The binder, an antibody Fv, covered a patch of small ribosomal subunit protein uS19 where a strand runs into a short helix and the loop beyond it. This surface offered hydrophobic side chains to lean on, acidic ones to pair with, and exposed backbone for hydrogen bonding.

Target sequence: MRSQKKGPFIDTHVLAKIEDMNNRNEKKVVRTWSRRSTIIPEMVGHTLAVHNGKKFIPVYVTENMVGHKLGEFSFTRQFKGHSVKAATETAAKPAR

Starting design: VH: QVQLVQSGAEVKKPGASVKVSCKASGYNITDSSMNWVRQAPRQGLEWMGMIYHFRDFTRYAQKFKDRVTMTRDTSTSTVYMELSSLRSEDTAVYYCARAYMERGLGNYIDYWGQGTLVTVSS VL: DIVMTQTPLSLSVTPGQPASISCRSSESLLHNNGNSLLYWYLHKPGQPPQLLIYLASNRASGVPDRFSGSGSGTDFTLKISRVEAEDVGVYYCMQEYQAPFTFGGGTKVEIK

Computed backbone of the complex, before any changes:
């Protein structure tokens, strides 16, 4: 689970891959099942493909996502859990 | 209901520092990030940076990175922005602005404080 | 940094007439979830800015339906179907696609 300091859970394989890509200035998509991992500033600008139970949903990480969990953006209920406006706006497939 | 109440107007000399406070009520500041935005006279709005809602992570606009510090005190529900090495161009109204969490979409700025005028003059 | 360009810089409108404000970004604001991370604010005299539109086209709570936002990617429009006296102020678009978050230069709306 968490290894060293008090703080949010982050899957160690996800963290290691993000750190490696940041060191090499690389932007490959990272696949993960870790819906419960917390988004940290180092992830901003990367795309994490997060499994929703059926498939990997690409999540481009923006500043406003920091502190939320990856699973919040990998929808299993694409037309639920949002405002009525958001539902009508996002009824189309998630962006690529 | 959400309220953001900022500290009062300040007059500073060049080279000094200013620390503006933003007291939040109606929500828990550990649930939302706080942005700081300023407006110089006859100018538009300029984002200075933000403090995230957890672990006090910050992101500063490059223009301010060496001079700005954003902090918070959860026990008093107050966020602070300190700007050092002031110069006349820093004369502006400084706003704190809360980000609203839209589930699945992240945060976006929805409520602003009343603003704090900081005047830097000789 | 993403540059946001608003036009016109000012707009003088007869009460009850429509107004249209354009915002263009130097880079696409389209997130891969299909939303454009573009926001509209109104800064009325003597008040803090207030949110009008989030994610390009969604009206914030309490915003009259005479306000509408449209556009995607790099080109966005705010429309006021019938301008009222209380709509006077400076309108700003703003992007939250990447830091630093940047605002357009503003469009001042006045009543003729």
């Amino acid at each position: 689970m968490r290894s060293q300091k008090k703080g949010p859970f982050i899957d160690t394989h996800v963290l290691a891959k993000i750190e490696d890509m940041n060191n090499r200035n690389e932007k490959k998509v990272v696949r993960t099942w870790s819906r419960r991992s917390t988004i940290i500033p180092e992830m901003v600008g990367h795309t994490l493909a997060v499994h929703n139970g059926k498939k990997f949903i690409p999540v481009y990480v923006t500043e406003n996502m920091v502190g939320h969990k990856l699973g919040e953006f990998s929808f299993t209920r694409q037309f639920k859990g949002h405002s009525v406006k958001a539902a009508t706006e996002t009824a189309a497939k998630p962006a690529r | 209901q959400v309220q953001l109440v900022q500290s009062g107007a300040e007059v500073k000399k060049p080279g000094a520092s200013v620390k503006v406070s933003c007291k939040a009520s109606g929500y828990n500041i550990t649930d939302s990030s706080m942005n700081w935005v300023r407006q110089a006279p006859r100018q538009g709005l300029e984002w200075m940076g933000m403090i995230y809602h957890f672990r006090d992570f910050t992101r500063y606009a490059q223009k301010f990175k060496d001079r700005v510090t954003m902090t918070r005190d959860t026990s008093t529900s107050t966020v602070y922005m300190e700007l050092s090495s002031l110069r006349s161009e820093d004369t502006a109204v400084y706003y704190c602005a809360r980000a609203y969490m839209e589930r699945g979409l992240g945060n976006y700025i929805d409520y602003w404080g009343q603003g704090t005028l900081v005047t830097v003059s000789s | 940094d993403i540059v946001m360009t608003q036009t016109p810089l000012s707009l003088s409108v007869t009460p009850g007439q429509p107004a249209s404000i354009s915002c263009r970004s130097s880079e696409s604001l389209l997130h891969n979830n299909g939303n454009s991370l573009l926001y509209w604010y109104l800064h009325k005299p003597g008040q803090p800015p207030q949110l009008l539109i989030y994610l390009a086209s969604n009206r914030a709570s309490g915003v009259p339906d005479r306000f509408s936002g449209s556009g995607s990617g790099t080109d966005f429009t705010l429309k006021i179907s019938r301008v009222e006296a209380e709509d006077v102020g400076v309108y700003y678009c703003m992007q939250e696609y990447q830091a630093p978050f940047t605002f357009g230069g503003g469009t001042k709306v006045e009543i003729k």

Binder residues are always marked heavy or light, and unmarked residues belong to the target. Numbering is sequential along each chain and follows no antibody scheme. At the start, heavy CDR2 covered P8, I40, P41, E63, V66 and G67, heavy CDR3 met N64 and H68, and the light loops lay along the stretch from P58 to M65.

All structures and binding outcomes here were computed, and none was measured. Each round made its replacements in the incumbent, the best design so far.

## Round 1: heavy 57, light 32 and 97

With F to R at heavy position 57, N to S at light 32 and Y to F at light 97, the modelled complex seemed about as tightly bound as the start. Heavy R57 exchanged packing on P41 for a salt bridge with E42, and light F97 reached T62 as well as Y60. The shorter light S32 lost hydrogen bonds to the backbone of P58 and Y60, so gains and losses may have cancelled. The starting design stayed.

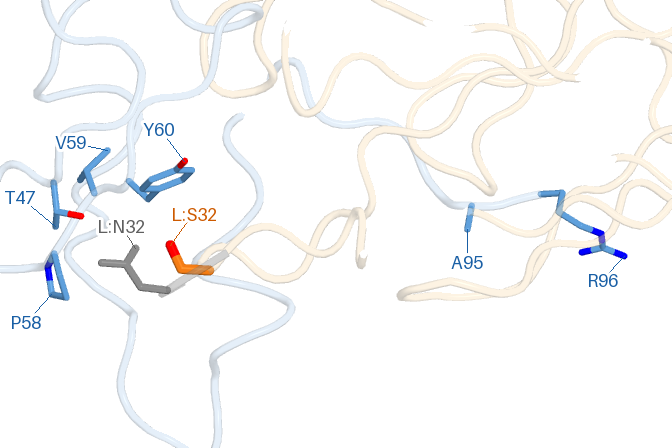
N to S at light 32 near target P58, V59 and Y60, with the old side chain gray, the new one orange and target residues blue. Each close-up shows one of several predicted models, with close polar atoms joined by dashes; the discussion ignores those that don't recur across predictions.

## Round 2: heavy 103 to 105

In this model, R to A at heavy position 103, G to F at heavy 104 and L to I at heavy 105 probably left the binder worse at binding, and were dropped. The more hydrophobic loop found F73, F75, F79 and A87, but the pose shifted, separating heavy Y52 from P41, heavy H53 from G67 and heavy M101 from H68. New packing at the edge may have come at the centre's expense.

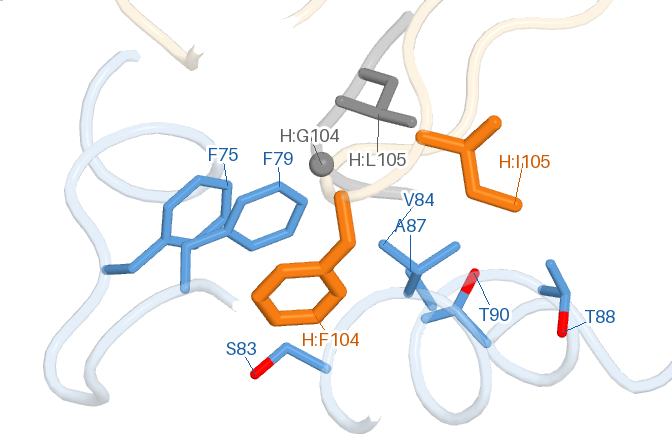
G to F at heavy 104 and L to I at heavy 105, with target F75, F79, A87 and T88.

## Round 3: heavy 57 and 101, light 97

Assessed with F to R at heavy position 57, M to K at heavy 101 and Y to F at light 97, the binder was predicted to outperform the incumbent, and took its place. Heavy R57 paired with E42 while still touching P41, and light F97 added T62. Heavy K101 kept the packing on H68 and gained a hydrogen bond to the G67 backbone, which methionine's side chain cannot donate. Comparison with round 1 points toward the lysine, although light 32 also differed.

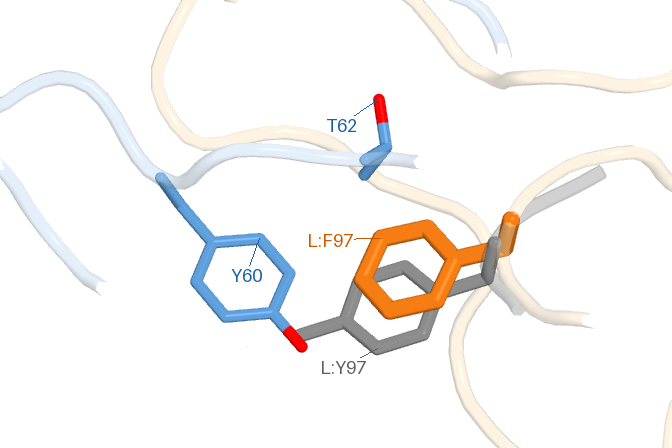
Y to F at light 97, with target Y60 and T62.

## Round 4: heavy 57, light 31 and 32

For the variant with R to F at heavy position 57, H to L at light 31 and N to S at light 32, predicted affinity decreased. Heavy F57 retained P41 but gave up the E42 salt bridge. Light L31 retained M65 but neither touched Y60 nor bonded to its backbone, while light S32 preserved the bond to P58. The missing polar interactions were a plausible cost, and the incumbent stood.

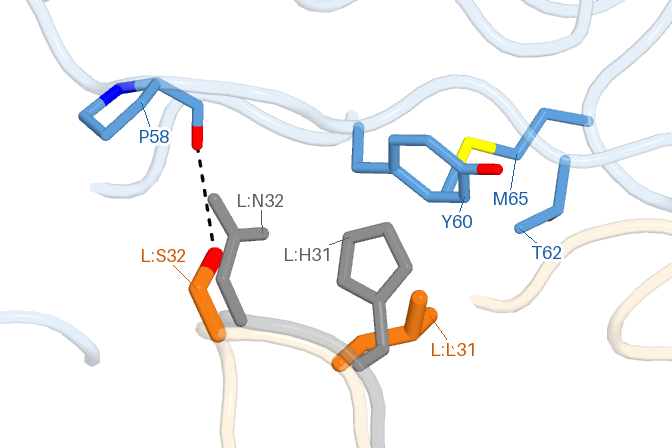
H to L at light 31 and N to S at light 32, with target P58, Y60 and M65.

## Round 5: heavy 57 and 101, light 31

Were R to F at heavy position 57, K to L at heavy 101 and H to L at light 31 made, recognition would be expected to deteriorate sharply. Heavy L101 lay against N64, M65 and H68 in a shifted pose, but the polar links to E42, G67 and Y60 all disappeared. The larger decline than in round 4 suggested that a hydrogen bond donor suited heavy 101 better than extra nonpolar contact.

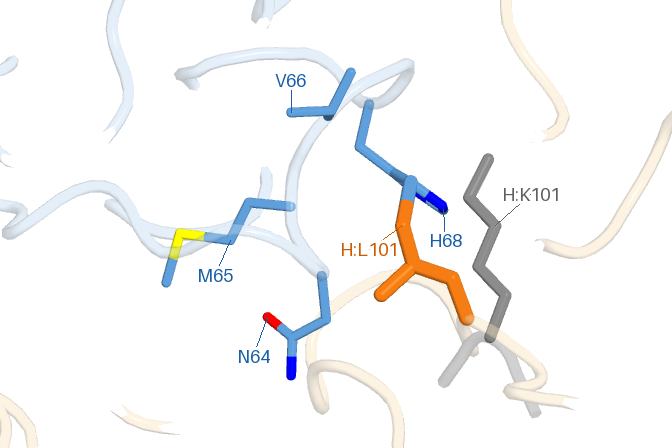
K to L at heavy 101, with target N64, M65, V66 and H68.

## Round 6: heavy 105, light 31 and 33

In computed binding, the variant with L to R at heavy position 105, H to T at light 31 and N to I at light 33 was essentially unchanged. Light I33 reached hydrophobic V59 and F73, where asparagine had had no stable partner. This perhaps offset light T31 letting go of Y60 and M65. Heavy 105 remained peripheral, and nothing was carried forward.

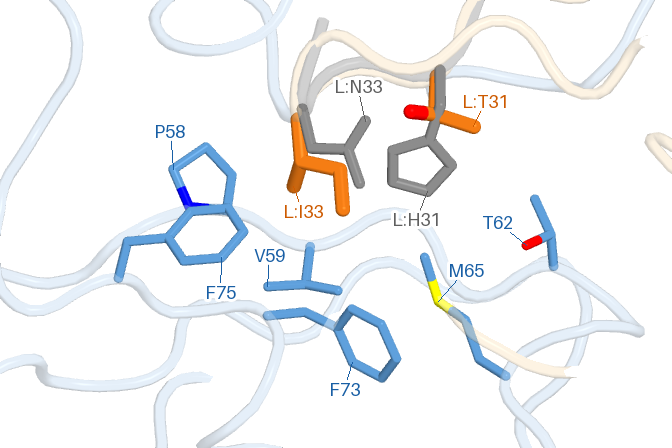
N to I at light 33 and H to T at light 31, with target V59, T62, M65 and F73.

## Round 7: heavy 103, light 32 and 96

With R to P at heavy position 103, N to S at light 32 and E to N at light 96, the predicted complex seemed about as tightly bound. Light N96 settled against N64 and bonded to it backbone to backbone. However, heavy P103 only grazed E72, where arginine had packed, and light S32 traded the P58 bond for one to H82. The incumbent remained.

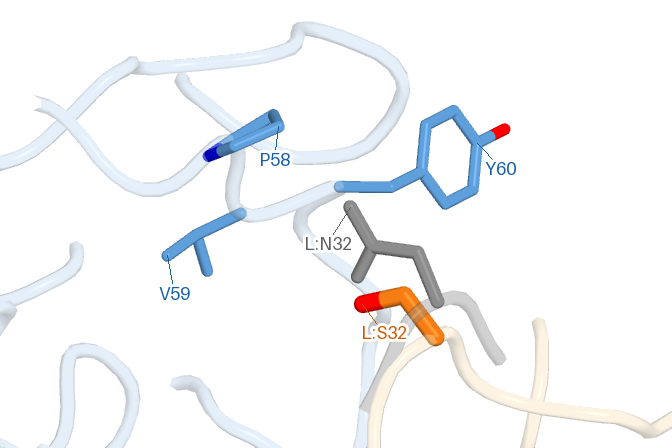
N to S at light 32, with target P58, V59 and Y60.

## Round 8: heavy 52, 59 and 107

In this model, Y to W at heavy position 52, R to V at heavy 59 and N to H at heavy 107 appeared to leave binding no better or worse, and were not kept. Heavy W52 still covered P41, E63 and V66, and heavy H107 still bonded to N64 and H68. Heavy V59 surrendered the E63 salt bridge, and heavy K101 lost G67 and H68 as the pose moved. The contacts did not make clear why these losses were tolerated.

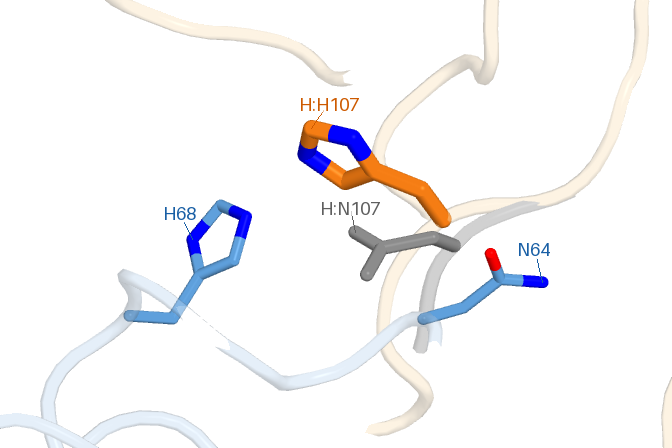
N to H at heavy 107, with target N64 and H68.

## Round 9: heavy 55 and 57, light 31

Given R to Y at heavy position 55, R to F at heavy 57 and H to L at light 31, the binder was predicted to perform like the incumbent, which stayed. The E42 salt bridge and Y60 hydrogen bond vanished as in round 4, but heavy Y55 rested on P8, where arginine had made no lasting contact. Aromatic rings sit well against proline, so this may have compensated.

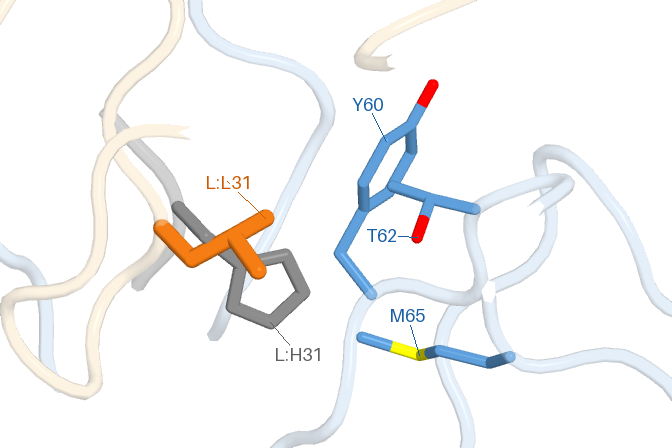
H to L at light 31, with target Y60, T62 and M65.

## Round 10: heavy 101 and 106, light 97

After K to H at heavy position 101, G to N at heavy 106 and F to W at light 97, computed affinity decreased. Heavy H101 bonded to E72 instead of G67, light W97 lost T62, and heavy N106 only brushed M65. The pose shifted, and heavy R103 and heavy G104 lost their hold on E72. Bulkier side chains may have fitted the original arrangement poorly.

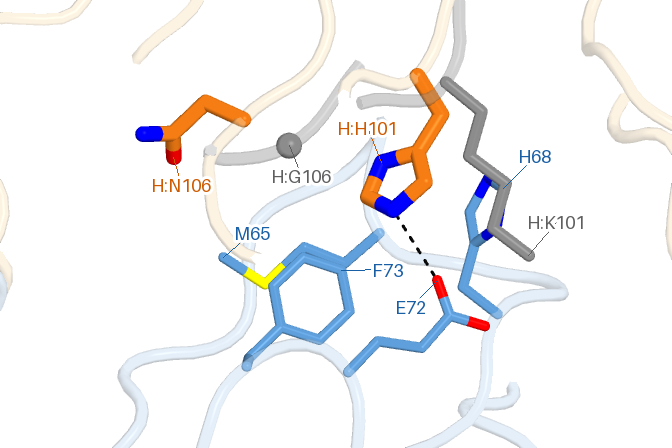
K to H at heavy 101 and G to N at heavy 106, with target M65, H68, E72 and F73.

## Round 11: heavy 105, light 33 and 96

Once L to R at heavy position 105, N to I at light 33 and E to N at light 96 were made, recognition was predicted to improve slightly, giving a new incumbent. Previously marginal positions now engaged: heavy R105 bonded to N64 through its own backbone, light I33 met F73, and light N96 rested on N64. Each replacement had appeared in a neutral round, so combining them without their earlier companions may have let small gains show.

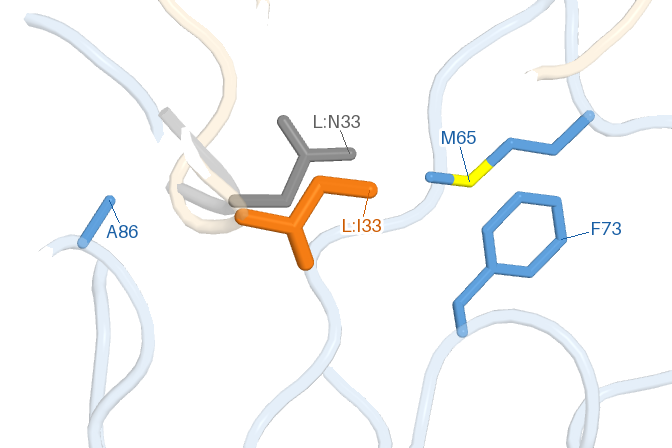
N to I at light 33, with target M65, F73 and A86.

## Round 12: heavy 55, 57 and 101

As for modelled binding, the variant with R to G at heavy position 55, R to F at heavy 57 and K to R at heavy 101 was about unchanged, and was set aside. Heavy R101 reproduced lysine's G67 bond and H68 packing, as befits another long, positive donor. Heavy 55 had little contact to lose. Heavy F57 touched R2 and P41, and the E42 salt bridge appeared dispensable in this combination.

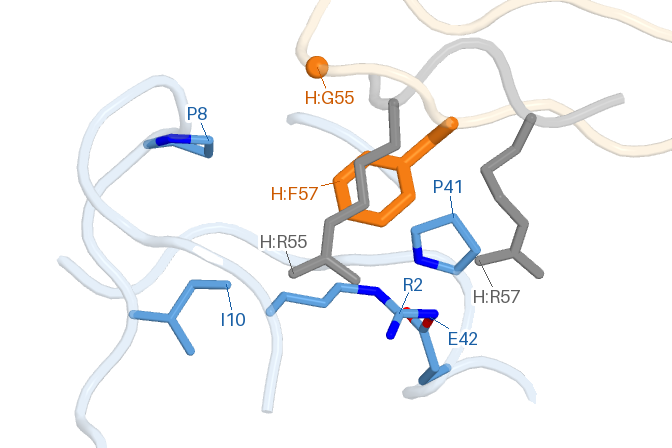
R to F at heavy 57 and R to G at heavy 55, with target R2, P8, P41 and E42.

## Round 13: heavy 59, light 32 and 37

With R to H at heavy position 59, N to W at light 32 and L to Y at light 37, the modelled complex seemed more loosely bound. Heavy H59 reduced the E63 salt bridge to a hydrogen bond. Light W32 replaced the P58 backbone bond with packing on P58, V84 and A87, while light Y37 bonded to N64 but left T62. Light F97 also lost its backbone bond with E63, so the larger rings may have unsettled their neighbours.

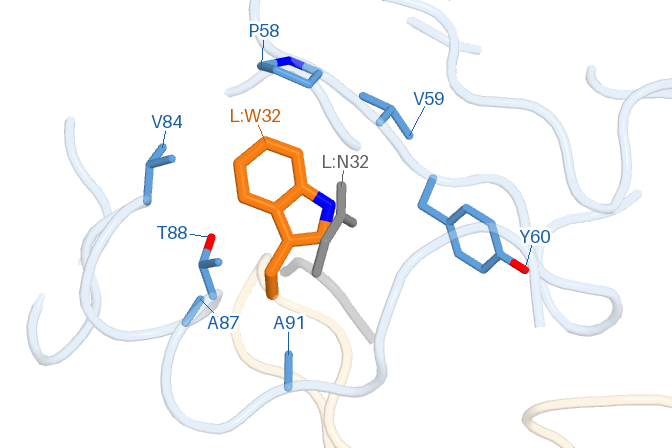
N to W at light 32, with target P58, V84 and A87.

## Round 14: heavy 101 and 104, light 32

In this model, K to N at heavy position 101, G to M at heavy 104 and N to L at light 32 appeared to leave the binder far worse at binding. The short heavy N101 lost G67 and scarcely reached H68, and heavy N107 lost its H68 bond. Light L32 abandoned P58 for F75 and A87, while heavy M104 added packing on E72, F75 and F79. Outlying hydrophobic contact apparently could not replace the lost hydrogen bonds.

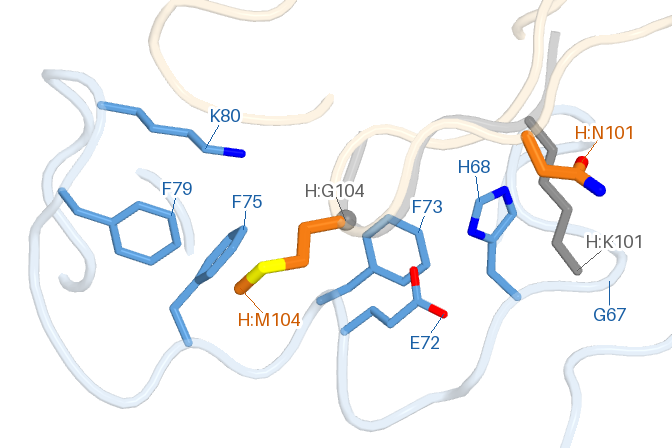
G to M at heavy 104 and K to N at heavy 101, with target G67, H68, E72, F75 and F79.

## Round 15: light 31, 32 and 35

Assessed with H to T at light position 31, N to S at light 32 and N to Y at light 35, the binder outperformed the incumbent in the prediction and succeeded it. Light Y35 brought a ring against H82 from a previously idle position. Light T31 and light S32 gave up the bonds to the Y60 and P58 backbone, so the contacts explained the gain only partly. The tyrosine was a plausible contributor, but was never tested alone.

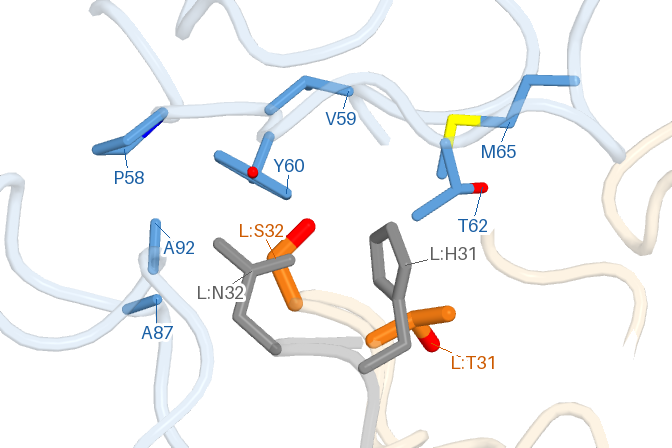
N to S at light 32 and H to T at light 31, with target P58, V59, Y60 and T62.

## Round 16: heavy 104, light 32 and 37

For the variant with G to S at heavy position 104, S to Y at light 32 and L to S at light 37, predicted affinity fell. Heavy S104 added a bond to E72, and light Y32 engaged I57 and P58. Against that, light S37 exchanged leucine's packing on T62 and N64 for a hydrogen bond to N64, and heavy R105 lost its own N64 bond. As in round 13, removing that leucine from T62 may have hurt.

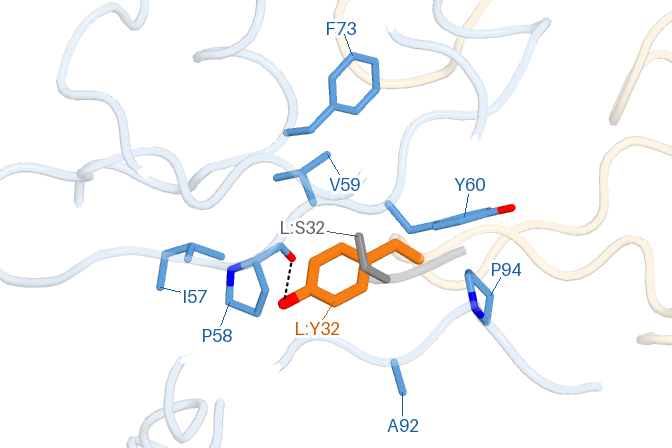
S to Y at light 32, with target I57, P58, V59 and Y60.

## Round 17: heavy 55, light 96 and 101

Were R to G at heavy position 55, N to Q at light 96 and F to Y at light 101 made, recognition would be expected to deteriorate. Heavy R55 by now lay along K6, G7 and P8, so glycine removed more than it had in round 12. The longer light Q96 lost both packing and backbone bonding with N64, whereas light Y101 stayed on E63. Either loss could have mattered, as could the broken salt bridge between light E27 and R96.

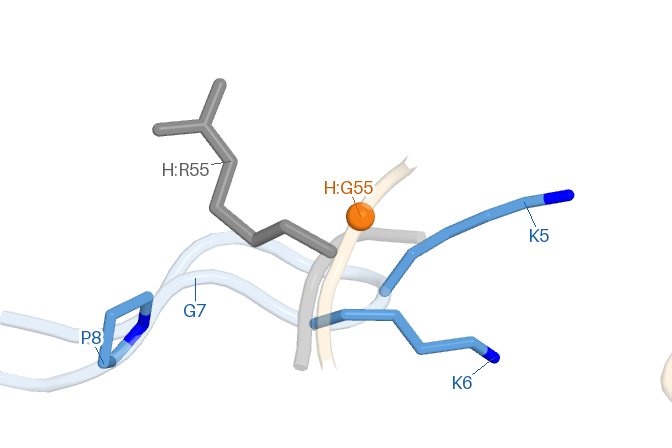
R to G at heavy 55, with target K5, K6, G7 and P8.

## Round 18: light 35, 96 and 97

In computed binding, the variant with Y to W at light position 35, N to Y at light 96 and F to L at light 97 was impaired. Light W35 moved from H82 to F73 and F75. Light Y96 still touched N64 but without the backbone bond, and light L97 kept only T62, losing Y60, P94 and the E63 backbone bond. Leucine probably could not span the surface that the flat ring had covered.

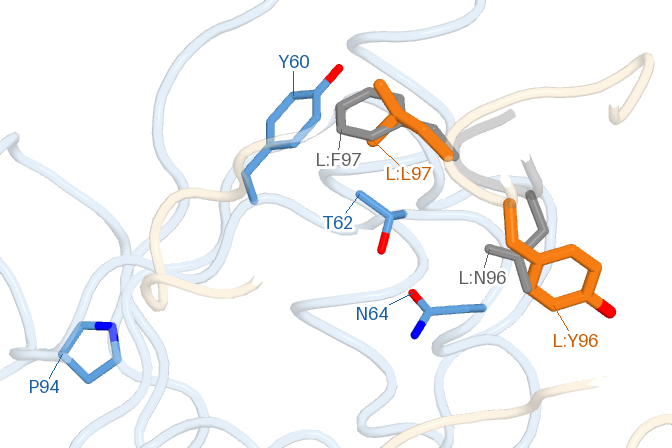
F to L at light 97 and N to Y at light 96, with target Y60, T62, N64 and P94.

## Round 19: heavy 102, 103 and 106

With E to L at heavy position 102, R to H at heavy 103 and G to Y at heavy 106, the predicted complex seemed much more loosely bound. Heavy L102 gained a backbone bond to H68, heavy H103 kept E72, and heavy Y106 pressed on N64, M65 and F73. Yet the pose shifted, and heavy H53 lost G67, heavy R55 lost G7 and heavy R105 lost N64. A ring in place of glycine may have wedged the binder out of position.

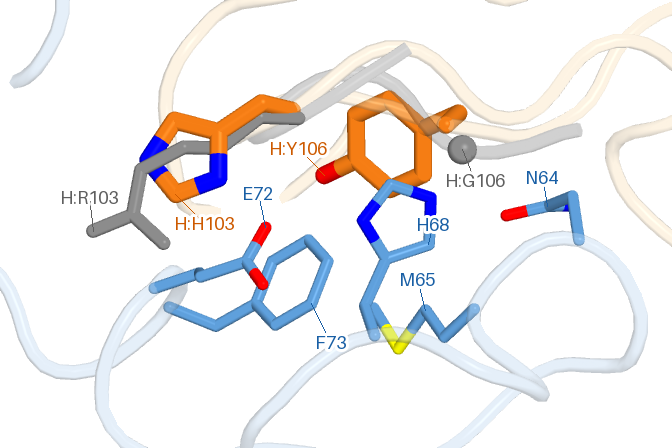
G to Y at heavy 106 and R to H at heavy 103, with target N64, M65, E72 and F73.

## What the predictions favored

The best design was the incumbent from round 15, predicted to bind far better than the start. It combined the replacements of rounds 3, 11 and 15.

Final design: VH: QVQLVQSGAEVKKPGASVKVSCKASGYNITDSSMNWVRQAPRQGLEWMGMIYHFRDRTRYAQKFKDRVTMTRDTSTSTVYMELSSLRSEDTAVYYCARAYKERGRGNYIDYWGQGTLVTVSS VL: DIVMTQTPLSLSVTPGQPASISCRSSESLLTSIGYSLLYWYLHKPGQPPQLLIYLASNRASGVPDRFSGSGSGTDFTLKISRVEAEDVGVYYCMQNFQAPFTFGGGTKVEIK

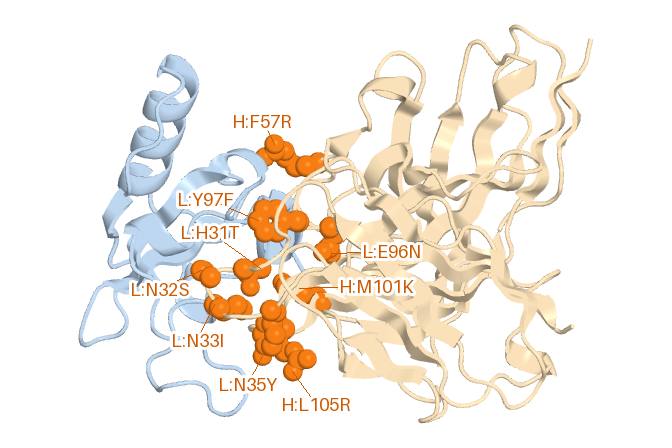
The whole final complex, with the target pale blue, the binder pale orange and side chains that differ from the start as orange spheres.

The predictions favored a polar core over E63 to H68. This meant a long, positive donor at heavy 101, lysine or arginine, to reach the G67 backbone, together with backbone bonds to N64 from heavy R105, heavy N107 and light N96. Heavy R57 and heavy R59 matched the acidic E42 and E63, although each salt bridge could be spared in some combinations.

Around that core, they favored well-fitted packing: aromatic heavy Y52 and heavy F54 over P41, V66 and P8, heavy R55 along K6 to P8, light L37 and light F97 around T62, light I33 on F73 and F75, and light Y35 on H82. Small polar residues sufficed at light 31 and 32.

They disfavored designs with leucine, asparagine or histidine at heavy 101, side chains added to the glycines at heavy 104 and 106, larger residues in place of light N96, or replacements of light L37 and light F97. Because replacements always came in groups, these preferences remain inferences. Most broadly, extra hydrophobic contact did not help predicted binding when it came with the loss of the core's hydrogen bonds.